User: The target is an ankyrin repeat domain-containing protein from Gonium pectorale.

Target sequence: MRPSNVADAARFSGSVELLGWLRERGCPWDATACEGAAEGGCEEALEWLAERGCPMPGDGSPYVAACRNGDLAMLRCLQRLGVAWGPPGAVFHEAMRADANLAVLRWLLEAGCSFDYVAAREALVPRAEKCSGVAELLEQLGQRWGLREGQR

Starting binder sequence: DEEEDEFYDEALYLIHLLFDFARQPHSKEEKEKFLKEQEKRFEKVKKKYPSPLGEKFYEIFQKIMRRV

In silico complex, binder last:
Amino acid sequence: MRPSNVADAARFSGSVELLGWLRERGCPWDATACEGAAEGGCEEALEWLAERGCPMPGDGSPYVAACRNGDLAMLRCLQRLGVAWGPPGAVFHEAMRADANLAVLRWLLEAGCSFDYVAAREALVPRAEKCSGVAELLEQLGQRWGLREGQR
Amino acid sequence: DEEEDEFYDEALYLIHLLFDFARQPHSKEEKEKFLKEQEKRFEKVKKKYPSPLGEKFYEIFQKIMRRV
């Protein structure tokens, strides 16, 4: 048995019964299990793993997976469980690369997710031409970046 | 104990086949054929091992099948 068995069970099944069964047999686990739960949109599995002390990723990858899926419920679950965001700006950058929807990007901003303003602006300007909601988001990003930098 | 170990070996093998199948795209016909074949295999495993072990395994299998 290998850690990938637990990760696959979290990703493809979301079954806490299967996860429990694998652990009962001594199947090892690592941070890929929580990544798998986020990829699969399996909040119950993620909570189950966290409650039992499964190692958590430190690089923000579960947030990126939830962003790719457009999964606000998983994003809230990850934050509530205290899952690490990883390097500053990384989750926001990867969410934009994945063409995450507006609701996800707004949620990230409201959650205090760090961002690289120059990169975010470059990624969002083309979308803002087609959607006023994105244009509003771009203004909010500029306001937050301006406050951090002062009046420069 | 040996019987339980044999059950887990068979169950994990069948579950691995489901996971390997789920990793790649398949046509609707390929999915239907695969799922019918796996259903037959899991029915044999369920019948071979007494409840509740066989029943619990079958429920897990059905959850995975719905996600494939």

The structures and the changes in binding are all computational predictions, not measurements. What does F19I do to the binder?

Reply: The modelled interface deteriorates, and the mutant stays out. Phe19, in the binder's first helix, lies against the target's Asp8, Ala9 and Phe12. With the smaller isoleucine there is no reliable predicted pose, so this design may depend on the ring's broad surface.

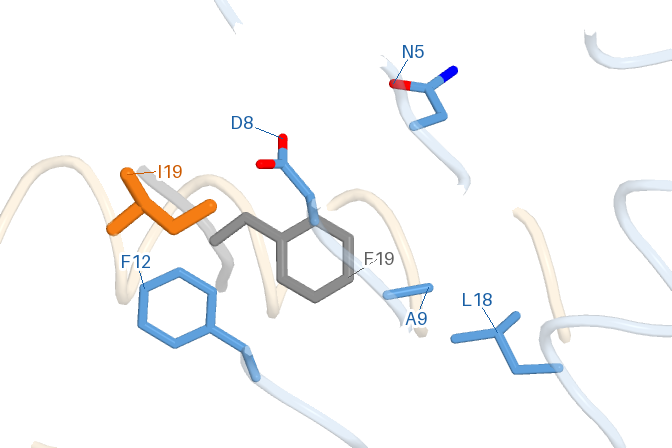
F19I near the target's Asn5, Asp8, Ala9, Phe12 and Leu18, with the old side chain gray, the new one orange and target residues blue. Each close-up shows one of several predicted models, with close polar atoms joined by dashes; some don't hold up in repeat predictions, and the text doesn't count them.

User: What about L12E, in the same helix?

Reply: It makes the modelled interface deteriorate. The binder's Leu12 only grazes the target's Met1, Trp21 and Leu22, but these are hydrophobic neighbors that probably suit a charge poorly. The glutamate mutant cannot be placed with confidence.

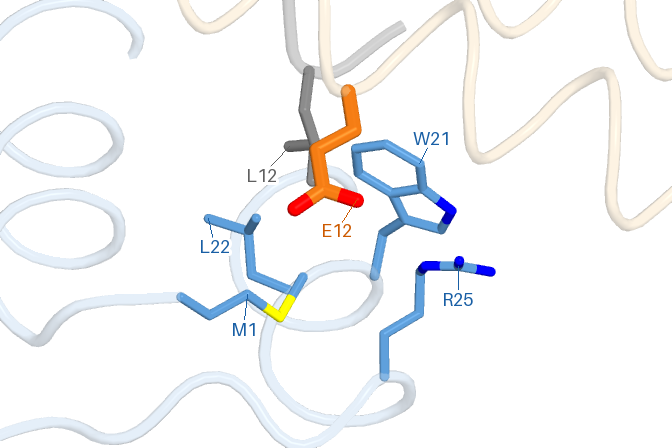
L12E with the target's Met1, Trp21, Leu22 and Arg25.

User: And L12V?

Reply: Again the modelled interface deteriorates, and the binding arrangement becomes uncertain. Valine is hydrophobic but shorter, so leucine's reach or shape may matter too. The binder keeps Leu12.

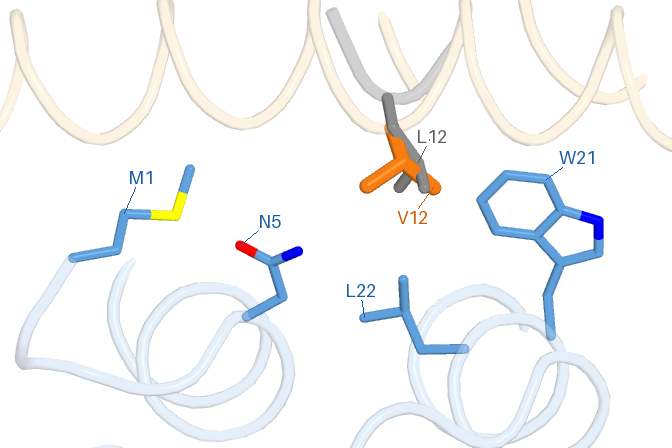
L12V with the target's Met1, Asn5, Trp21 and Leu22.

User: How does D5E fare?

Reply: The modelled interface is essentially unchanged. Near the start of the binder's first helix, either acid forms a salt bridge with the target's Arg25. The extra length brings no clear gain, so Asp5 stays.

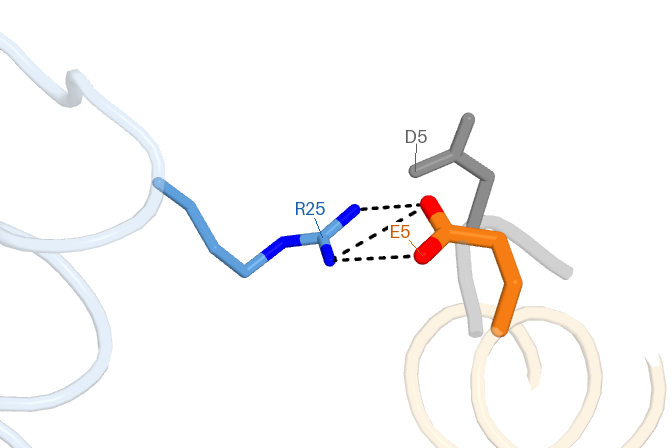
D5E and the target's Arg25.

User: What happens with R23Q?

Reply: The modelled interface deteriorates. Arg23, late in the binder's first helix, pairs with the target's Asp8 and rests against its Phe12. Neutral glutamine cannot form that salt bridge, which may matter in this design, but the mutant's pose is too uncertain to show the cause.

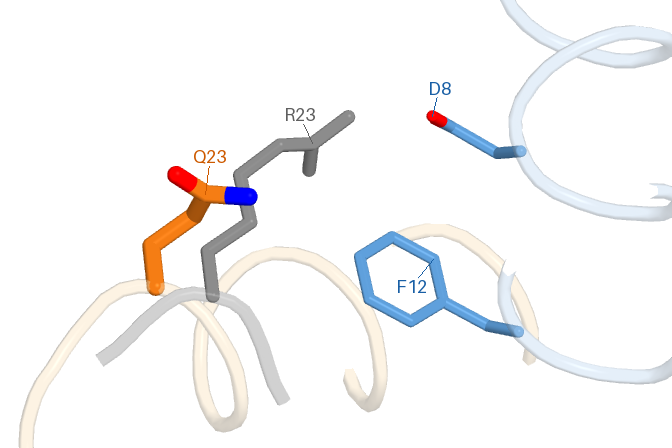
R23Q, with the mutant laid onto the earlier design's pose, beside the target's Asp8 and Phe12.

User: What does H16F do?

Reply: It greatly improves the modelled interface and becomes the best design so far. His16, midway along the binder's first helix, hydrogen-bonds to the target's Asn5. Phenylalanine gives up that bond but stays against Asn5 and also reaches the target's Leu22. Elsewhere, the binder's Leu12 settles against that same leucine, and its Ile60 meets the target's Trp21. A more continuous hydrophobic patch seems to be worth more than the hydrogen bond.

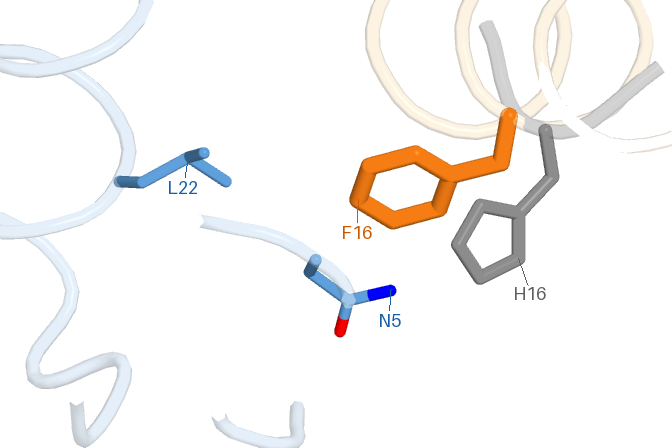
H16F with the target's Asn5 and Leu22.

User: With Phe16 in place, what about R23G?

Reply: There is little change in the modelled interface, and glycine is not adopted. The salt bridge to the target's Asp8 disappears, with no lasting contact in its place. Other contacts shift: the binder's Phe57 replaces its Phe7 against the target's Trp21, and the binder's Lys63 gains a backbone hydrogen bond to the target while its Arg67 loses one. Such exchanges may compensate, and the bridge appears dispensable in this background.

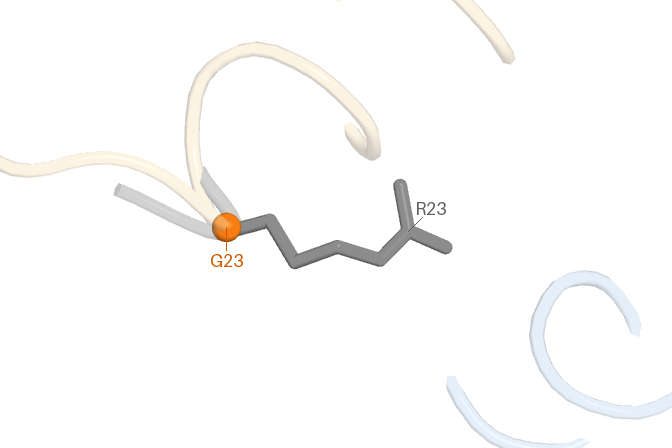
R23G, with the old binder laid onto the new pose and no target residue close enough to be drawn.

User: And R23K?

Reply: With lysine the modelled interface improves. It keeps the salt bridge to the target's Asp8 and adds contact with its Phe12, which arginine does not make in the Phe16 design. The binder's Ile60 also gains contact with the target's Glu17. Lysine's slimmer tip may let its carbon chain lie along the ring while its charge meets the acid. H16F+R23K is now the best design so far.

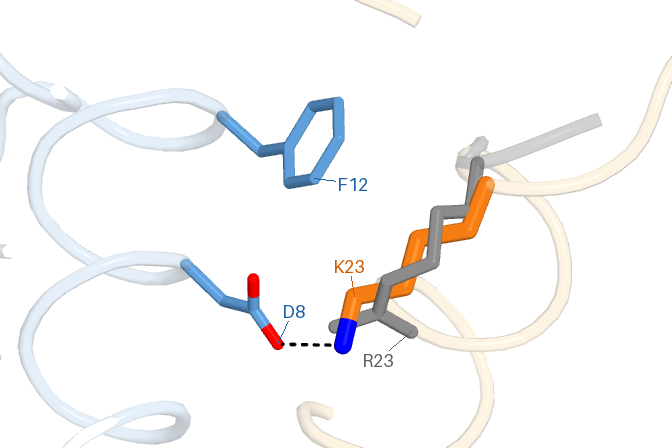
R23K with the target's Asp8 and Phe12.

User: What does L12I do to that design?

Reply: The modelled interface deteriorates. Isoleucine trades leucine's contact with the target's Leu22 for one with Trp21. Meanwhile the binder's Phe7, Phe19 and Ile60 lose touch with the target's Trp21, Leu18 and Glu17, respectively, although its Lys63 gains a backbone hydrogen bond. Like valine, isoleucine branches close to the backbone, a shape that may fit this spot poorly.

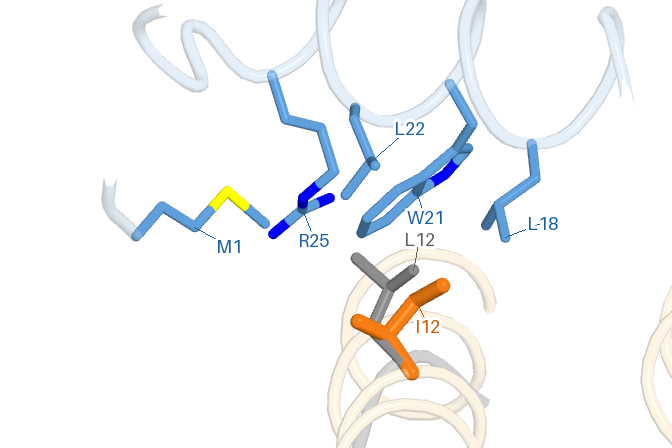
L12I among the target's Met1, Leu18, Trp21, Leu22 and Arg25.

User: How about L53M, in the binder's third helix?

Reply: This mutation causes the modelled interface to deteriorate. Leucine and methionine both just brush the target's Trp21, but the salt bridge between the binder's Lys56 and the target's Glu17 is lost. The effect may be indirect, through the positioning of this helix.

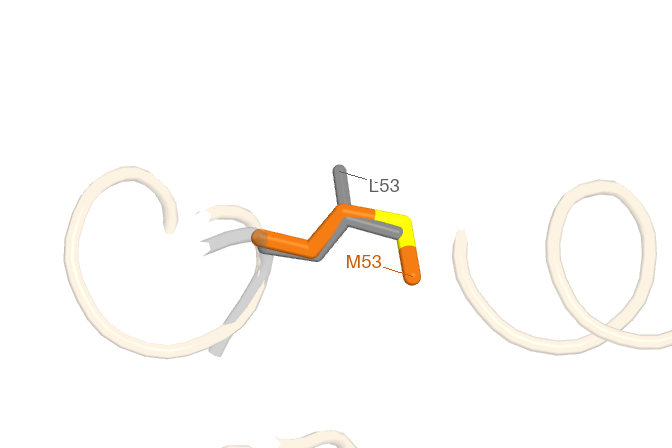
L53M, with no target residue near enough to be drawn.

User: What comes of K63F?

Reply: The modelled interface deteriorates sharply. Lys63, in the binder's third helix, sits lightly beside the target's Phe12, Ser13 and Ser15. The new ring presses against Ser13, but the binder's Phe19 loses the target's Leu18, and its Arg67 loses the target's Phe12. A rigid, bulky group beside these small polar residues may displace more useful contacts.

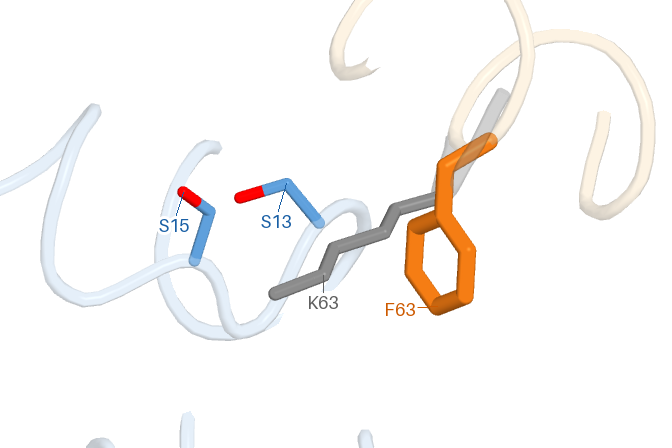
K63F with the target's Ser13 and Ser15.

User: Back at position 53, what about L53F?

Reply: Here the modelled interface deteriorates too. Leucine's faint contact with the target's Trp21 gives way to no consistent contact at all. The binder's Phe7, Phe19 and Lys56 also come away from the target's Trp21, Leu18 and Glu17, respectively. Both replacements suggest that Leu53 helps hold other binder residues in position, so it stays.

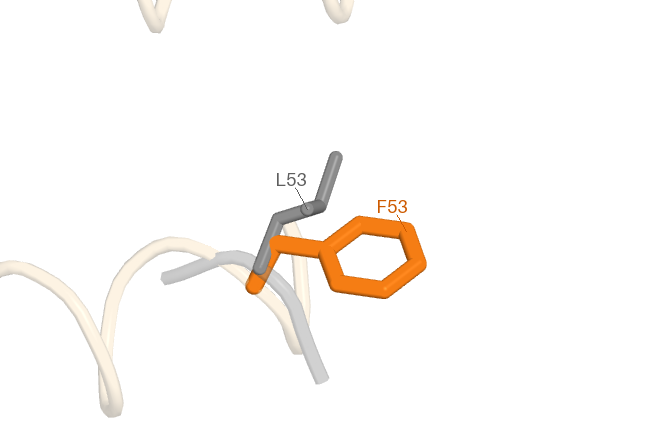
L53F, with no target residue within drawing range.

User: What does F19I do now, on top of H16F+R23K?

Reply: This time the modelled interface improves, making H16F+R23K+F19I the best design so far. Phenylalanine touches the target's Asp8, Ala9, Phe12 and Leu18, whereas isoleucine keeps only Phe12. However, the binder's Lys23 now lies more closely against the target's Asp8, and its Lys63 against the target's Ser15. With the interface supported by the earlier mutations, a smaller side chain may let others settle in. The same mutation hurts the starting design, so its value depends on its neighbors.

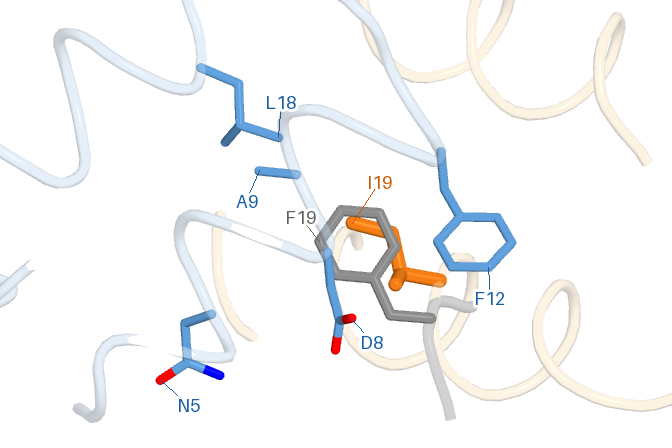
F19I in the H16F+R23K design, with the target's Asn5, Asp8, Ala9, Phe12 and Leu18.

User: How does F57M turn out?

Reply: A large deterioration of the modelled interface follows. Phe57, in the binder's third helix, only skims the target's Trp21, and methionine makes fuller contact. Yet the binder's Lys23, Ile60 and Lys63 lose close contact with the target's Asp8, Glu17 and Ser15, respectively, and its Asp20 approaches the like-charged Asp8. New contacts from the binder's Ile60 and Arg67 do not make up for this. The ring may be supporting the binder's shape.

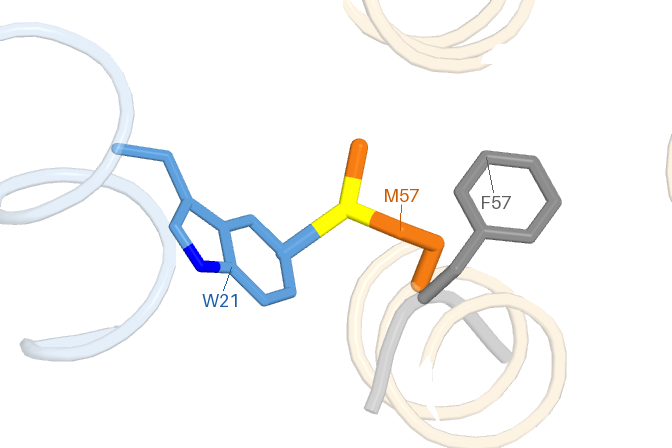
F57M and the target's Trp21.

User: And I64V, further along that helix?

Reply: The modelled interface deteriorates with valine. Both side chains touch the target's Ser13, but the binder's Asp20 again moves near the target's Asp8, while its Arg67 gains a hydrogen bond to the backbone of the target's Arg11. The shorter side chain may allow a shift that brings the two acids together, so Ile64 stays.

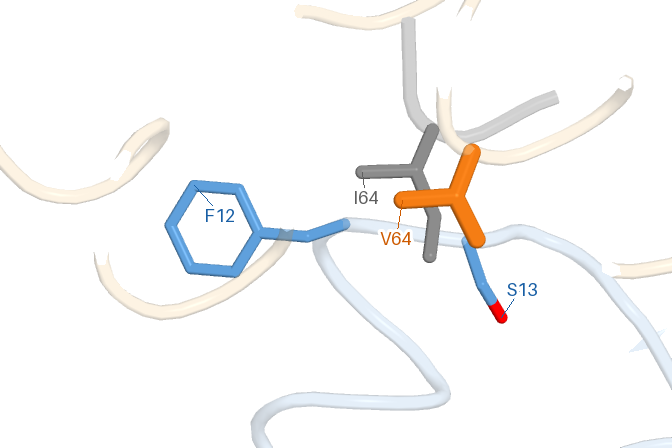
I64V with the target's Phe12 and Ser13.

User: What does D5E do in this background?

Reply: It leaves the modelled interface much as it is. As before, either acid pairs with the target's Arg25, suggesting that charge counts for more than length here. The binder retains Asp5.

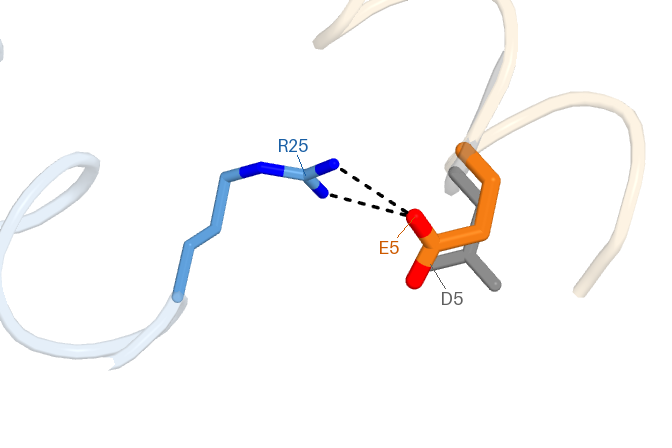
D5E in the H16F+R23K+F19I design, beside the target's Arg25.

User: What about R67K, at the end of the third helix?

Reply: The modelled interface holds about steady. Lysine loses arginine's contact with the target's Ser13, but still lies against its Phe12 and hydrogen-bonds to the backbone of its Gly40. Either long, basic side chain seems adequate, and Arg67 remains.

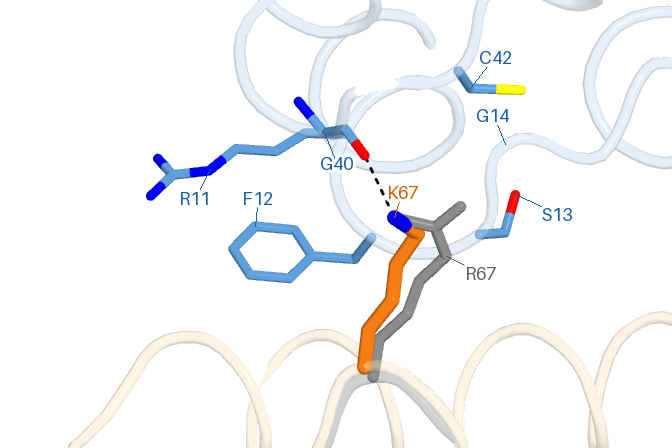
R67K with the target's Arg11, Phe12, Ser13, Gly14, Gly40 and Cys42.

User: How does A11L fare?

Reply: The modelled interface deteriorates severely. Ala11, in the binder's first helix, makes only slight contact with the target's Trp21. Leucine reaches that ring, and the binder's Arg67 gains a backbone hydrogen bond, but its Phe7 loses Trp21 and its Ile60 loses the target's Glu17. The added bulk probably crowds a space that suits alanine.

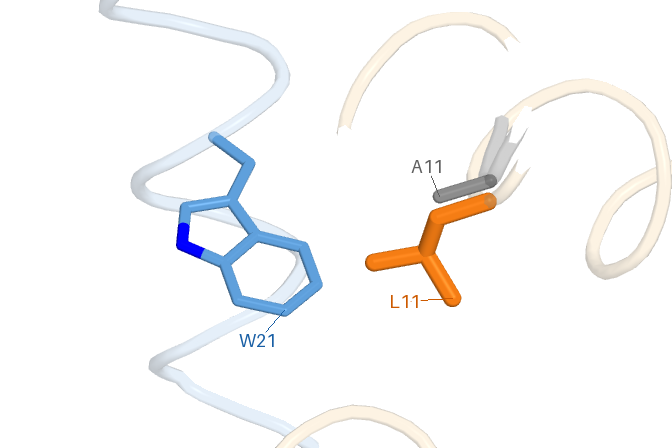
A11L and the target's Trp21.

User: And D9W?

Reply: Tryptophan makes the modelled interface deteriorate. Asp9, in the binder's first helix, forms a salt bridge with the target's Arg25, which the mutant exchanges for contact with the target's Met1. The binder's Lys56 also loses its bridge to the target's Glu17. The new ring contact and a backbone hydrogen bond from the binder's Arg67 apparently cannot replace those charge pairs.

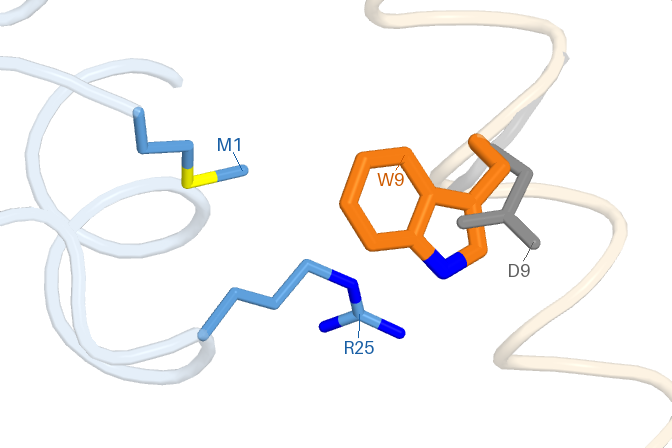
D9W with the target's Met1 and Arg25.

User: Which design is best overall, and what does this target want from a binder?

Reply: H16F+R23K+F19I is best, with a confidently modelled interface that improves greatly on the start.

Final binder sequence: DEEEDEFYDEALYLIFLLIDFAKQPHSKEEKEKFLKEQEKRFEKVKKKYPSPLGEKFYEIFQKIMRRV

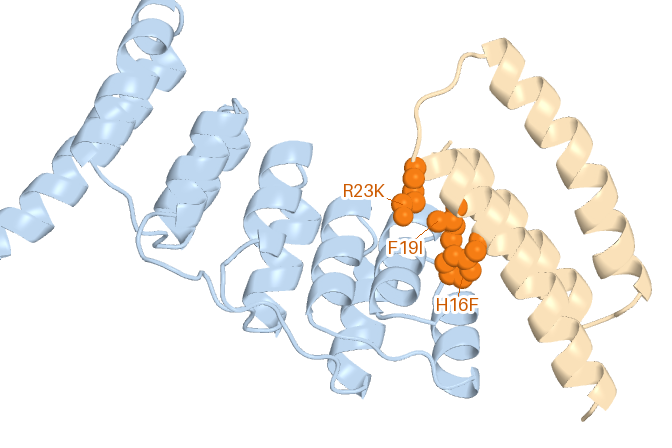
The whole final complex, with the target pale blue, the binder pale orange and the side chains that differ from the start as orange spheres.

The predictions favor hydrophobic cover for the target's Leu18, Trp21 and Leu22. The binder's Phe16, the largest gain, joins its Leu12 over Leu22, while its Phe7, Tyr8, Ile15 and Ile60 cover the rest. The target's Phe12 is met by the binder's Ile19, Lys23 and Arg67, though isoleucine at 19 is favored only once Phe16 and Lys23 are present.

Around this patch, the predictions favor complementary charges: acids at binder positions 5 and 9 for the target's Arg25, Lys56 for its Glu17, and lysine at 23 for its Asp8, although the Phe16 design tolerates losing that last pair. Binder position 67 accepts arginine or lysine to reach the target's Gly40 backbone.

They disfavor glutamate, valine or isoleucine at binder position 12, added bulk at 11, aromatic rings at 9 or 63, and shortening Ile64. The binder's Leu53 and Phe57 are best kept even though they scarcely meet the target, since replacing them costs predicted contacts elsewhere.